Student: The target is a cytochrome c domain-containing protein from Verrucomicrobiota.

Target sequence: MKPTLLTLSAMAFAIGSLSITNASAQDAPVDFEKQILPILDAKCMSCHAKEHEDNGRIKKPKSGLALDSATAIMKGGKVEPEKTVVAGKADESWLLKSLLLPEDDDMFMPPKGDHVTPEEQALIKQWIEQGANFGAWKGNE

Starting minibinder: PTPEEILRELERELKEIRVRVMDADTPEEDREIVRQVKRVVREYKRRVRGSRRAVRKVERRARRFVEFLVLNLPGVSEEEVREVLR

Modelled complex:
Amino acid sequence: MKPTLLTLSAMAFAIGSLSITNASAQDAPVDFEKQILPILDAKCMSCHAKEHEDNGRIKKPKSGLALDSATAIMKGGKVEPEKTVVAGKADESWLLKSLLLPEDDDMFMPPKGDHVTPEEQALIKQWIEQGANFGAWKGNE
Amino acid sequence: PTPEEILRELERELKEIRVRVMDADTPEEDREIVRQVKRVVREYKRRVRGSRRAVRKVERRARRFVEFLVLNLPGVSEEEVREVLR
């Protein structure tokens, strides 16, 4: 007698979908370099890069916050130093809190250009909650 | 215009200055921004001087904005920035 292959396939597919629940219960690891860095580069780095020369002018990171290296991100800026990113505690991390301020707050980020979207904010939150891991990325040290 | 309308004008003007702060790159630009904010605060206090409540609102708004300036105008000392409130 032949086993009912279709019934097994249906159960395996349904069980496979529910098995993603175990991975989803802890959320897939956020890859900083592929998922977070593009957000920072597109929306933050014009004002928050390490001190450098641009067209004969010295450009300094606004509020003393550079986001273009792992060391600088964890050092933080003048607003709550060392609390710009608090690993595992996104709601205590100024990087996320500044994005969530009312738009009319002077400290709301970014001050011009495109806002960080709710989807991008969720990625940043998730990354911080997972421990703010940079993987192999070190940036402009 | 009502004091509330004047306060809304102040808010719009400070938002424009906020953009200048983020674009400023030299101590000279930083000092000019501080002078601009000082003129703006004085003008708006004058425009609402008939309302003690509105004057206090301008002063309170200026104190919040000064904290933003202190963070983002490295070419000017904190003491010099706080003279805006003086």

All structures and outcomes here are computed predictions, not experimental measurements.

What does E67F, in the binder's third helix, do?

Tutor: Predicted binding is about the same, so the starting design remains the incumbent, our best so far. Glu67 only grazes the target's Met107, and the phenylalanine does little more than brush Met107 and Val79. The ring probably buries too little surface here to matter.

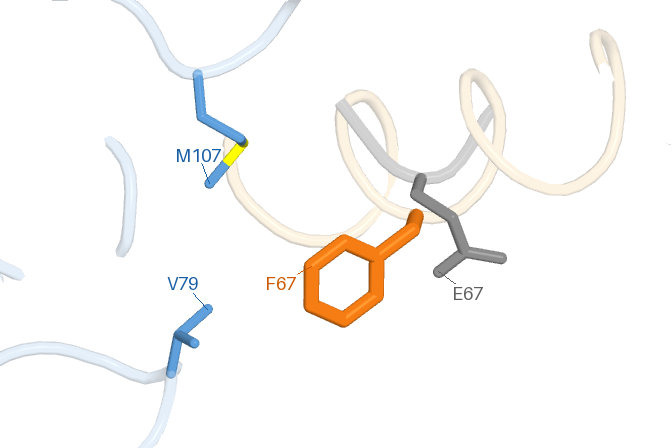
E67F near the target's Val79 and Met107, with the old side chain in gray, the new one in orange and target residues in blue. Dashes in these pictures mark polar contacts in a single prediction; the text counts only contacts that most of the models share.

Student: What about P74D, in a binder loop?

Tutor: It is expected to help, and this design becomes the incumbent. Proline makes only glancing contact with the target's Lys60, whereas aspartate forms a salt bridge with its Lys78. A negative charge plausibly suits this lysine-rich patch. Elsewhere, the binder's Asp25 gains a salt bridge to target Arg57, and the backbone of binder Leu71 gains a hydrogen bond to Lys78.

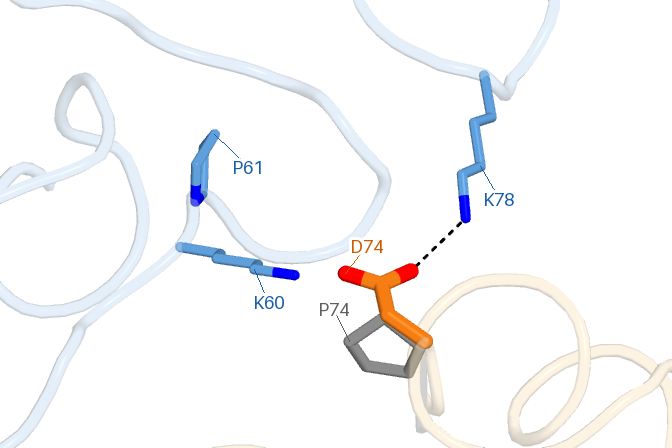
P74D beside the target's Lys60, Pro61 and Lys78.

Student: How does D23K, in the first helix, fare?

Tutor: Predicted binding is weaker, so Asp23 stays. The aspartate forms a salt bridge with the target's Lys112. Lysine instead puts positive charge next to positive charge, which probably turns attraction into repulsion.

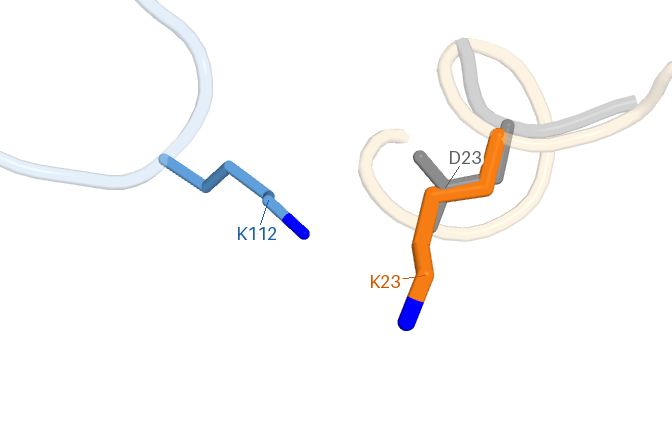
D23K next to the target's Lys112.

Student: And R18K, in the same helix?

Tutor: That gives stronger predicted binding and is carried forward. Arg18 hydrogen-bonds to the target's backbone at Asp106 and Phe108 while resting against Asp106 and Pro111. Lysine keeps all this and also bonds to the backbone of target Asp105, and the binder's Met22 gains contact with target Met109. The compact amino group may fit among this loop's carbonyl oxygens better than arginine's broad, flat tip.

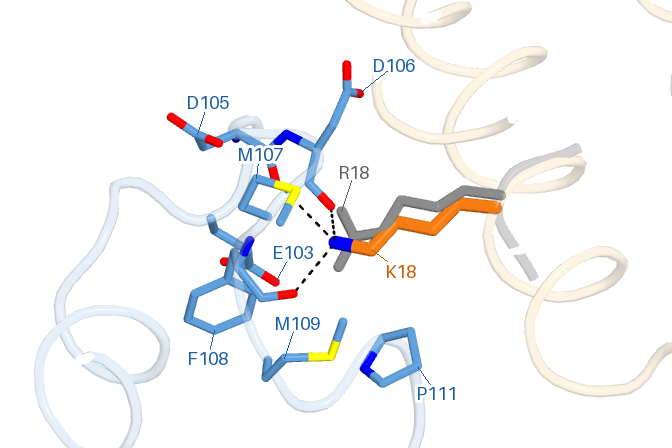
R18K with the target loop that includes Asp105, Asp106, Phe108 and Pro111.

Student: What happens with A24S, in the loop after that helix?

Tutor: The change is expected to help, so Ser24 joins the incumbent. Alanine and serine both hydrogen-bond through their backbone to the target's Lys62, so the contacts don't explain the gain.

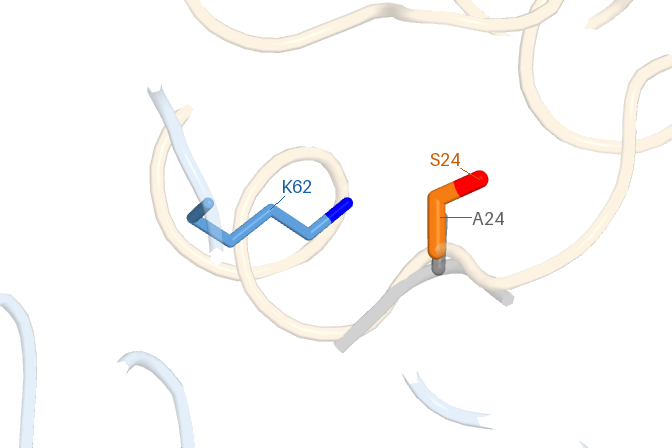
A24S beside the target's Lys62.

Student: Suppose D30N in the second helix comes together with N72F in the third.

Tutor: Predicted binding is stronger, and both changes are kept. Position 30 has no lasting contact with the target in either form. At 72, asparagine's hydrogen bond to the backbone of target Ser63 gives way to a ring lying against the target's Lys62, Ser63, Met107 and Met109. Binder Leu71 loses its backbone bond to target Lys78. Burying the ring is a plausible source of the gain, but this design alone cannot separate the changes.

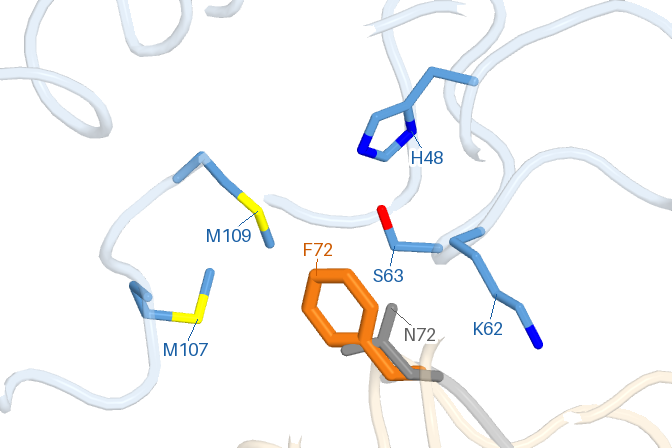
N72F among the target's Lys62, Ser63, Met107 and Met109.

Student: What about pairing the loop change D25A with F72M?

Tutor: Together they are expected to hurt, and neither is kept. Alanine still touches the target's Arg57 but gives up Asp25's salt bridges to Arg57 and Lys59. Methionine retains most of the ring's neighbors but misses target Met109. Either loss could be responsible, or both.

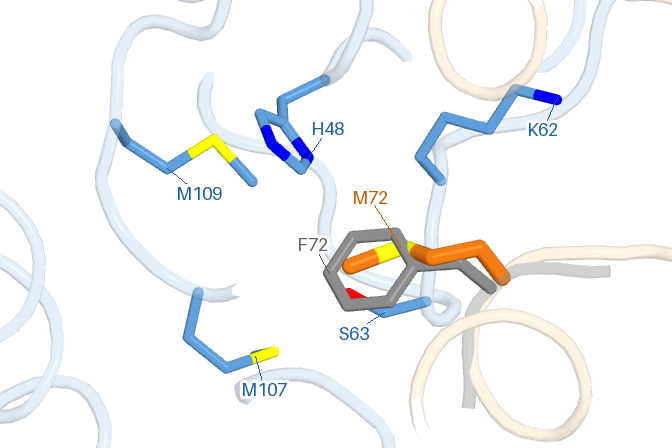
F72M with the target's Lys62, Ser63, Met107 and Met109.

Student: How does F68N, in the third helix, compare with the incumbent?

Tutor: Its predicted binding is much weaker, so Phe68 remains. The ring leans on the target's Asp106. Asparagine touches that residue too, hydrogen-bonds to it and reaches target Met107, so the contacts alone don't account for the drop. Perhaps a small polar group cannot replace the surface a nonpolar ring covers.

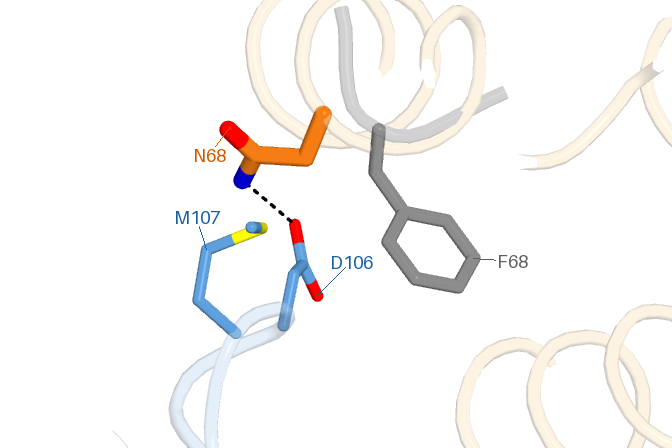
F68N near the target's Asp106 and Met107.

Student: What does M22D do in the first helix?

Tutor: It is expected to hurt a great deal, and Met22 stays. Methionine nestles among the target's Cys47, Lys62, Met109 and Pro111. Aspartate loses Lys62 and Met109, although it gains a salt bridge to target Lys112. The likely problem is a short, charged group in a largely nonpolar site, where shedding its water costs more than the salt bridge repays.

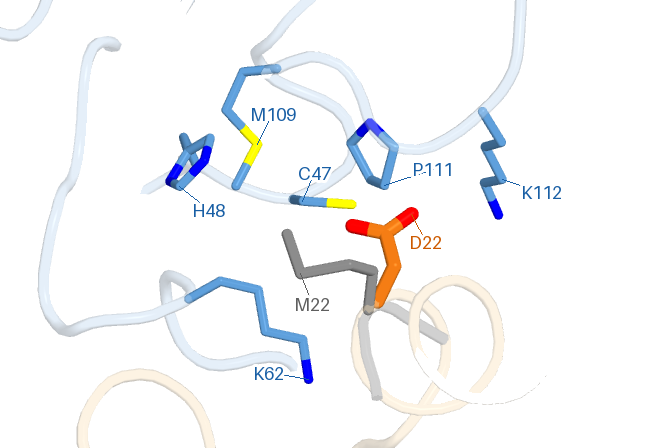
M22D among the target's Cys47, Lys62, Met109, Pro111 and Lys112.

Student: And V21W, right next door?

Tutor: Predicted binding is far weaker, so the incumbent keeps Val21. Both residues hydrogen-bond through their backbone to the target's Lys62. Tryptophan also presses against Lys62 and target Met109, but the binder's Phe72 loses its own contact with Lys62. That suggests the bulky ring crowds a space that is already well filled.

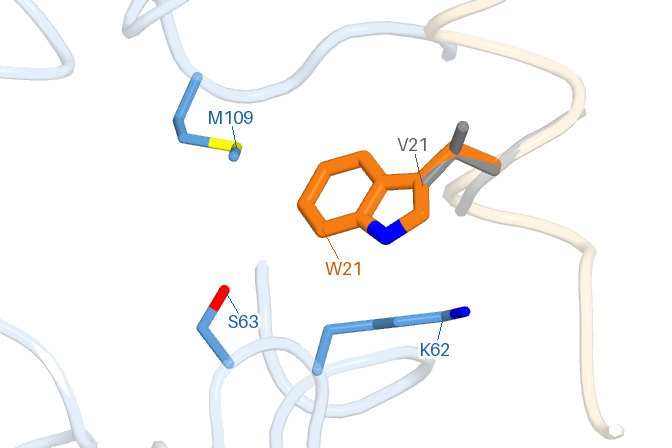
V21W beside the target's Lys62, Ser63 and Met109.

Student: What comes of combining V19D, in the first helix, with F72I?

Tutor: The pair is expected to hurt badly and is dropped. Aspartate lies against the target's Lys112, as valine does, with no salt bridge appearing. Isoleucine keeps only target Lys62 of the ring's partners. Binder Lys15 also loses a salt bridge to target Glu103, and binder Lys18 loses part of its hold on target Asp105 and Asp106. The damage cannot be assigned to either change alone.

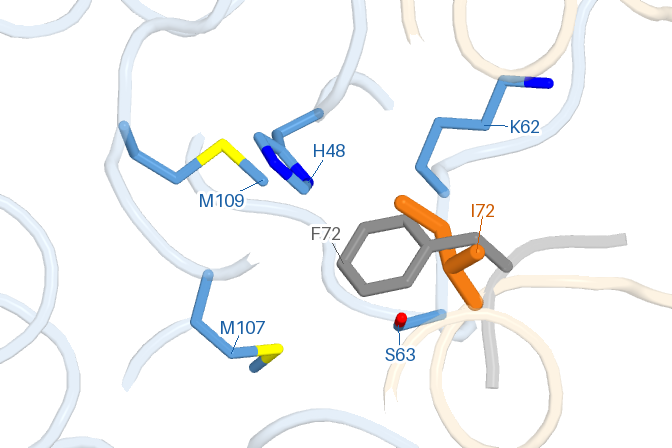
F72I with the target's Lys62, Ser63, Met107 and Met109.

Student: What is the prediction for K18D?

Tutor: Weaker predicted binding, which leaves Lys18 in place. The hydrogen bonds to the target's backbone at Asp105, Asp106 and Phe108 disappear, and the new negative charge sits close to that of Asp106. Unlike lysine or arginine, aspartate has no side-chain hydrogen to offer a carbonyl, so this site appears to favor a positively charged donor.

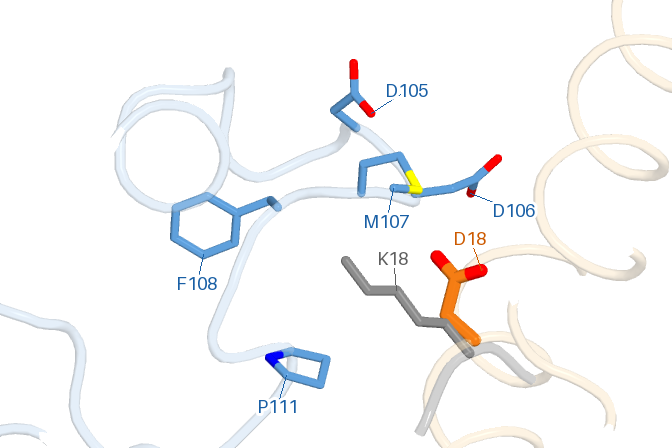
K18D near the target's Asp105, Asp106, Phe108 and Pro111.

Student: How about F72E?

Tutor: That is expected to hurt, and the incumbent stands. Glutamate hydrogen-bonds to both the backbone and side chain of the target's Ser63, but leaves its Lys62, Met107 and Met109 untouched. Those bonds seem a poor exchange for the ring's broad nonpolar contact.

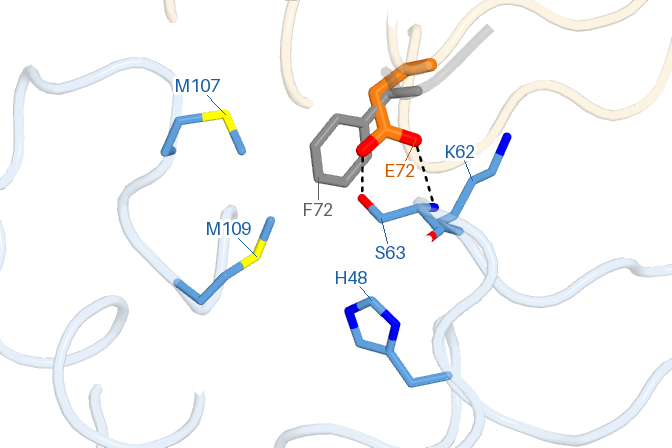
F72E beside the target's Lys62, Ser63, Met107 and Met109.

Student: What does F68H give?

Tutor: Much weaker predicted binding, so it is discarded. Histidine stays against the target's Asp106 and adds a hydrogen bond to its backbone. Meanwhile binder Lys18 loses its bonds to target Asp106 and Phe108 and its contact with Pro111. Since asparagine and histidine both add a hydrogen bond here and both fare poorly, phenylalanine's nonpolar bulk may be what counts.

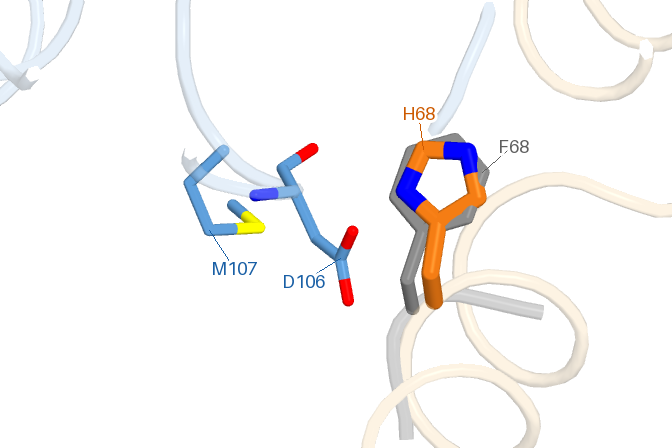
F68H next to the target's Asp106 and Met107.

Student: And V19A, in the first helix?

Tutor: Predicted binding is weaker, and Val19 is retained. Valine rests against the target's Lys112, which alanine hardly reaches. Much of a lysine side chain is hydrocarbon, so valine probably supplies useful nonpolar contact there.

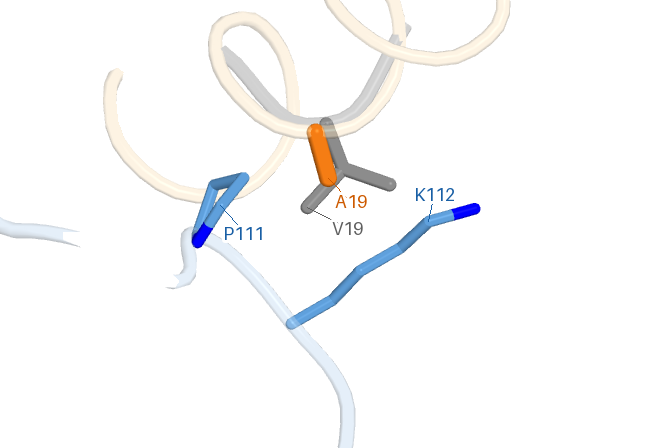
V19A near the target's Pro111 and Lys112.

Student: What happens with F72N, which restores the starting residue?

Tutor: It is expected to hurt, so Phe72 stays. Asparagine recovers its hydrogen bond to the backbone of target Ser63 but loses the ring's packing, and the salt bridge from binder Lys15 to target Glu103 goes too. Because the binder's Asn30 is still present, this design isolates position 72 and shows that phenylalanine contributes in its own right.

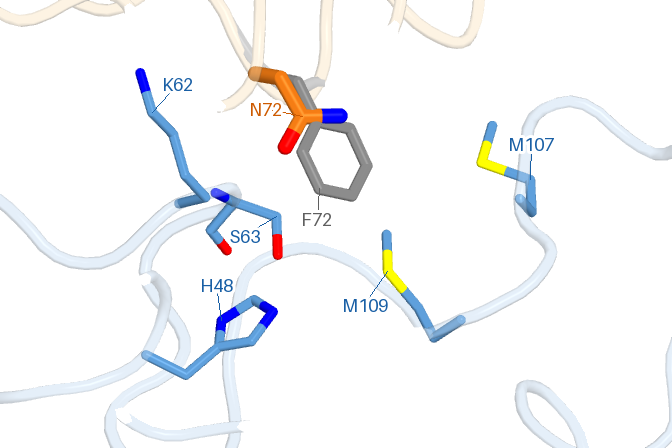
F72N among the target's Lys62, Ser63, Met107 and Met109.

Student: How does the loop change D74E fare?

Tutor: Predicted binding is essentially unchanged, and the incumbent keeps Asp74. In this comparison aspartate pairs with the target's Lys60, while glutamate pairs with its Lys78. Either acid can apparently find a lysine nearby, so charge may matter more than length.

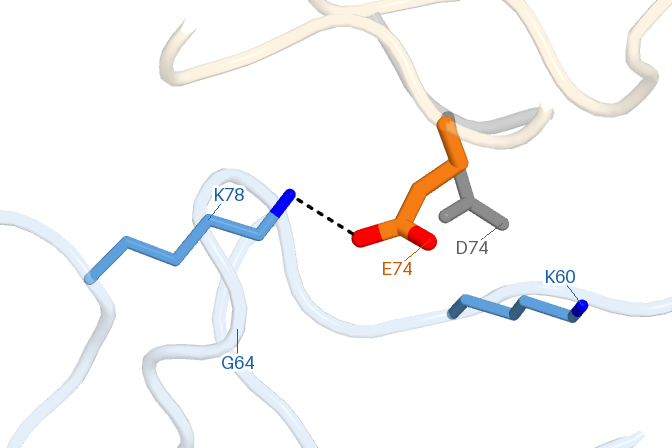
D74E with the target's Lys60, Gly64 and Lys78.

Student: What about E16K, in the first helix?

Tutor: It is expected neither to help nor to hurt, and it is not adopted. Neither residue keeps up any contact with the target, which probably explains why reversing the charge matters so little here.

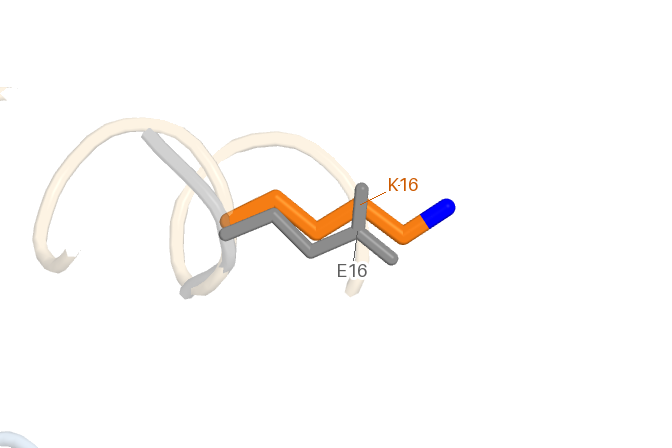
E16K on the binder, with no target residue close enough to be drawn.

Student: And F65H, in the third helix?

Tutor: Predicted binding is stronger, making this design the incumbent. Phenylalanine sits against the target's Asp106, and histidine preserves that contact while adding a hydrogen bond to it. A ring that can donate to a carboxylate seems to suit this spot, although the same swap at binder position 68 is strongly disfavored.

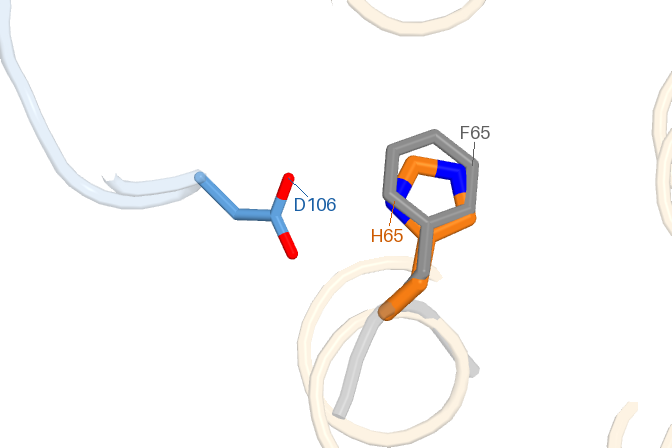
F65H beside the target's Asp106.

Student: Which design is best overall?

Tutor: That one, carrying R18K, A24S, D30N, F65H, N72F and P74D. Its predicted binding is much stronger than the starting design's, and its interface is modelled with confidence.

Final sequence: PTPEEILRELERELKEIKVRVMDSDTPEENREIVRQVKRVVREYKRRVRGSRRAVRKVERRARRHVEFLVLFLDGVSEEEVREVLR

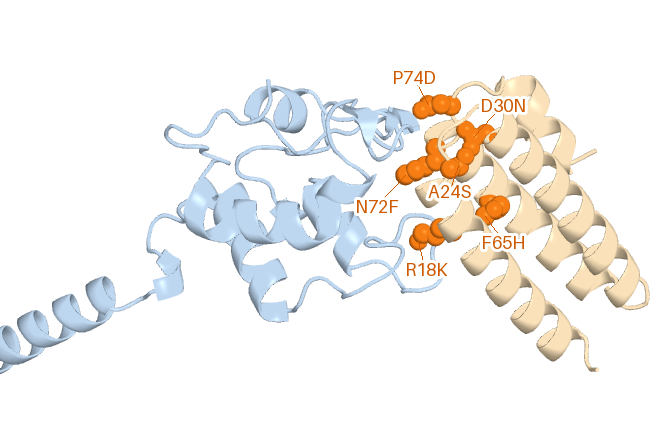
The whole final complex, with the target in pale blue, the binder in pale orange and the side chains that differ from the start as orange spheres.

Student: So what does this target want from a binder?

Tutor: The predictions favor a nonpolar center surrounded by matched charges. In the center, binder Met22 lies against the target's Cys47, Lys62, Met109 and Pro111, and binder Phe72 covers the target's Lys62, Ser63, Met107 and Met109. Phenylalanine is also preferred at binder position 68, and valine at 19 and 21.

Along the target's acidic loop, they favor hydrogen-bond donors: the binder's Lys18 for the backbone carbonyls and its His65 for target Asp106. The target's basic residues are met by acids, with binder Asp23 facing Lys112 and either acid at binder position 74 facing Lys60 or Lys78. Binder Asp25 pairs with target Arg57 and Lys59, though its contribution is never isolated. Serine is favored at 24, for no visible reason.

They argue against reversing the charge at binder positions 18 or 23, shrinking 19 to alanine, putting tryptophan at 21, or placing polar side chains at 22, 68 or 72. At those three nonpolar positions, a new hydrogen bond or salt bridge is not expected to make up for the side chain it replaces.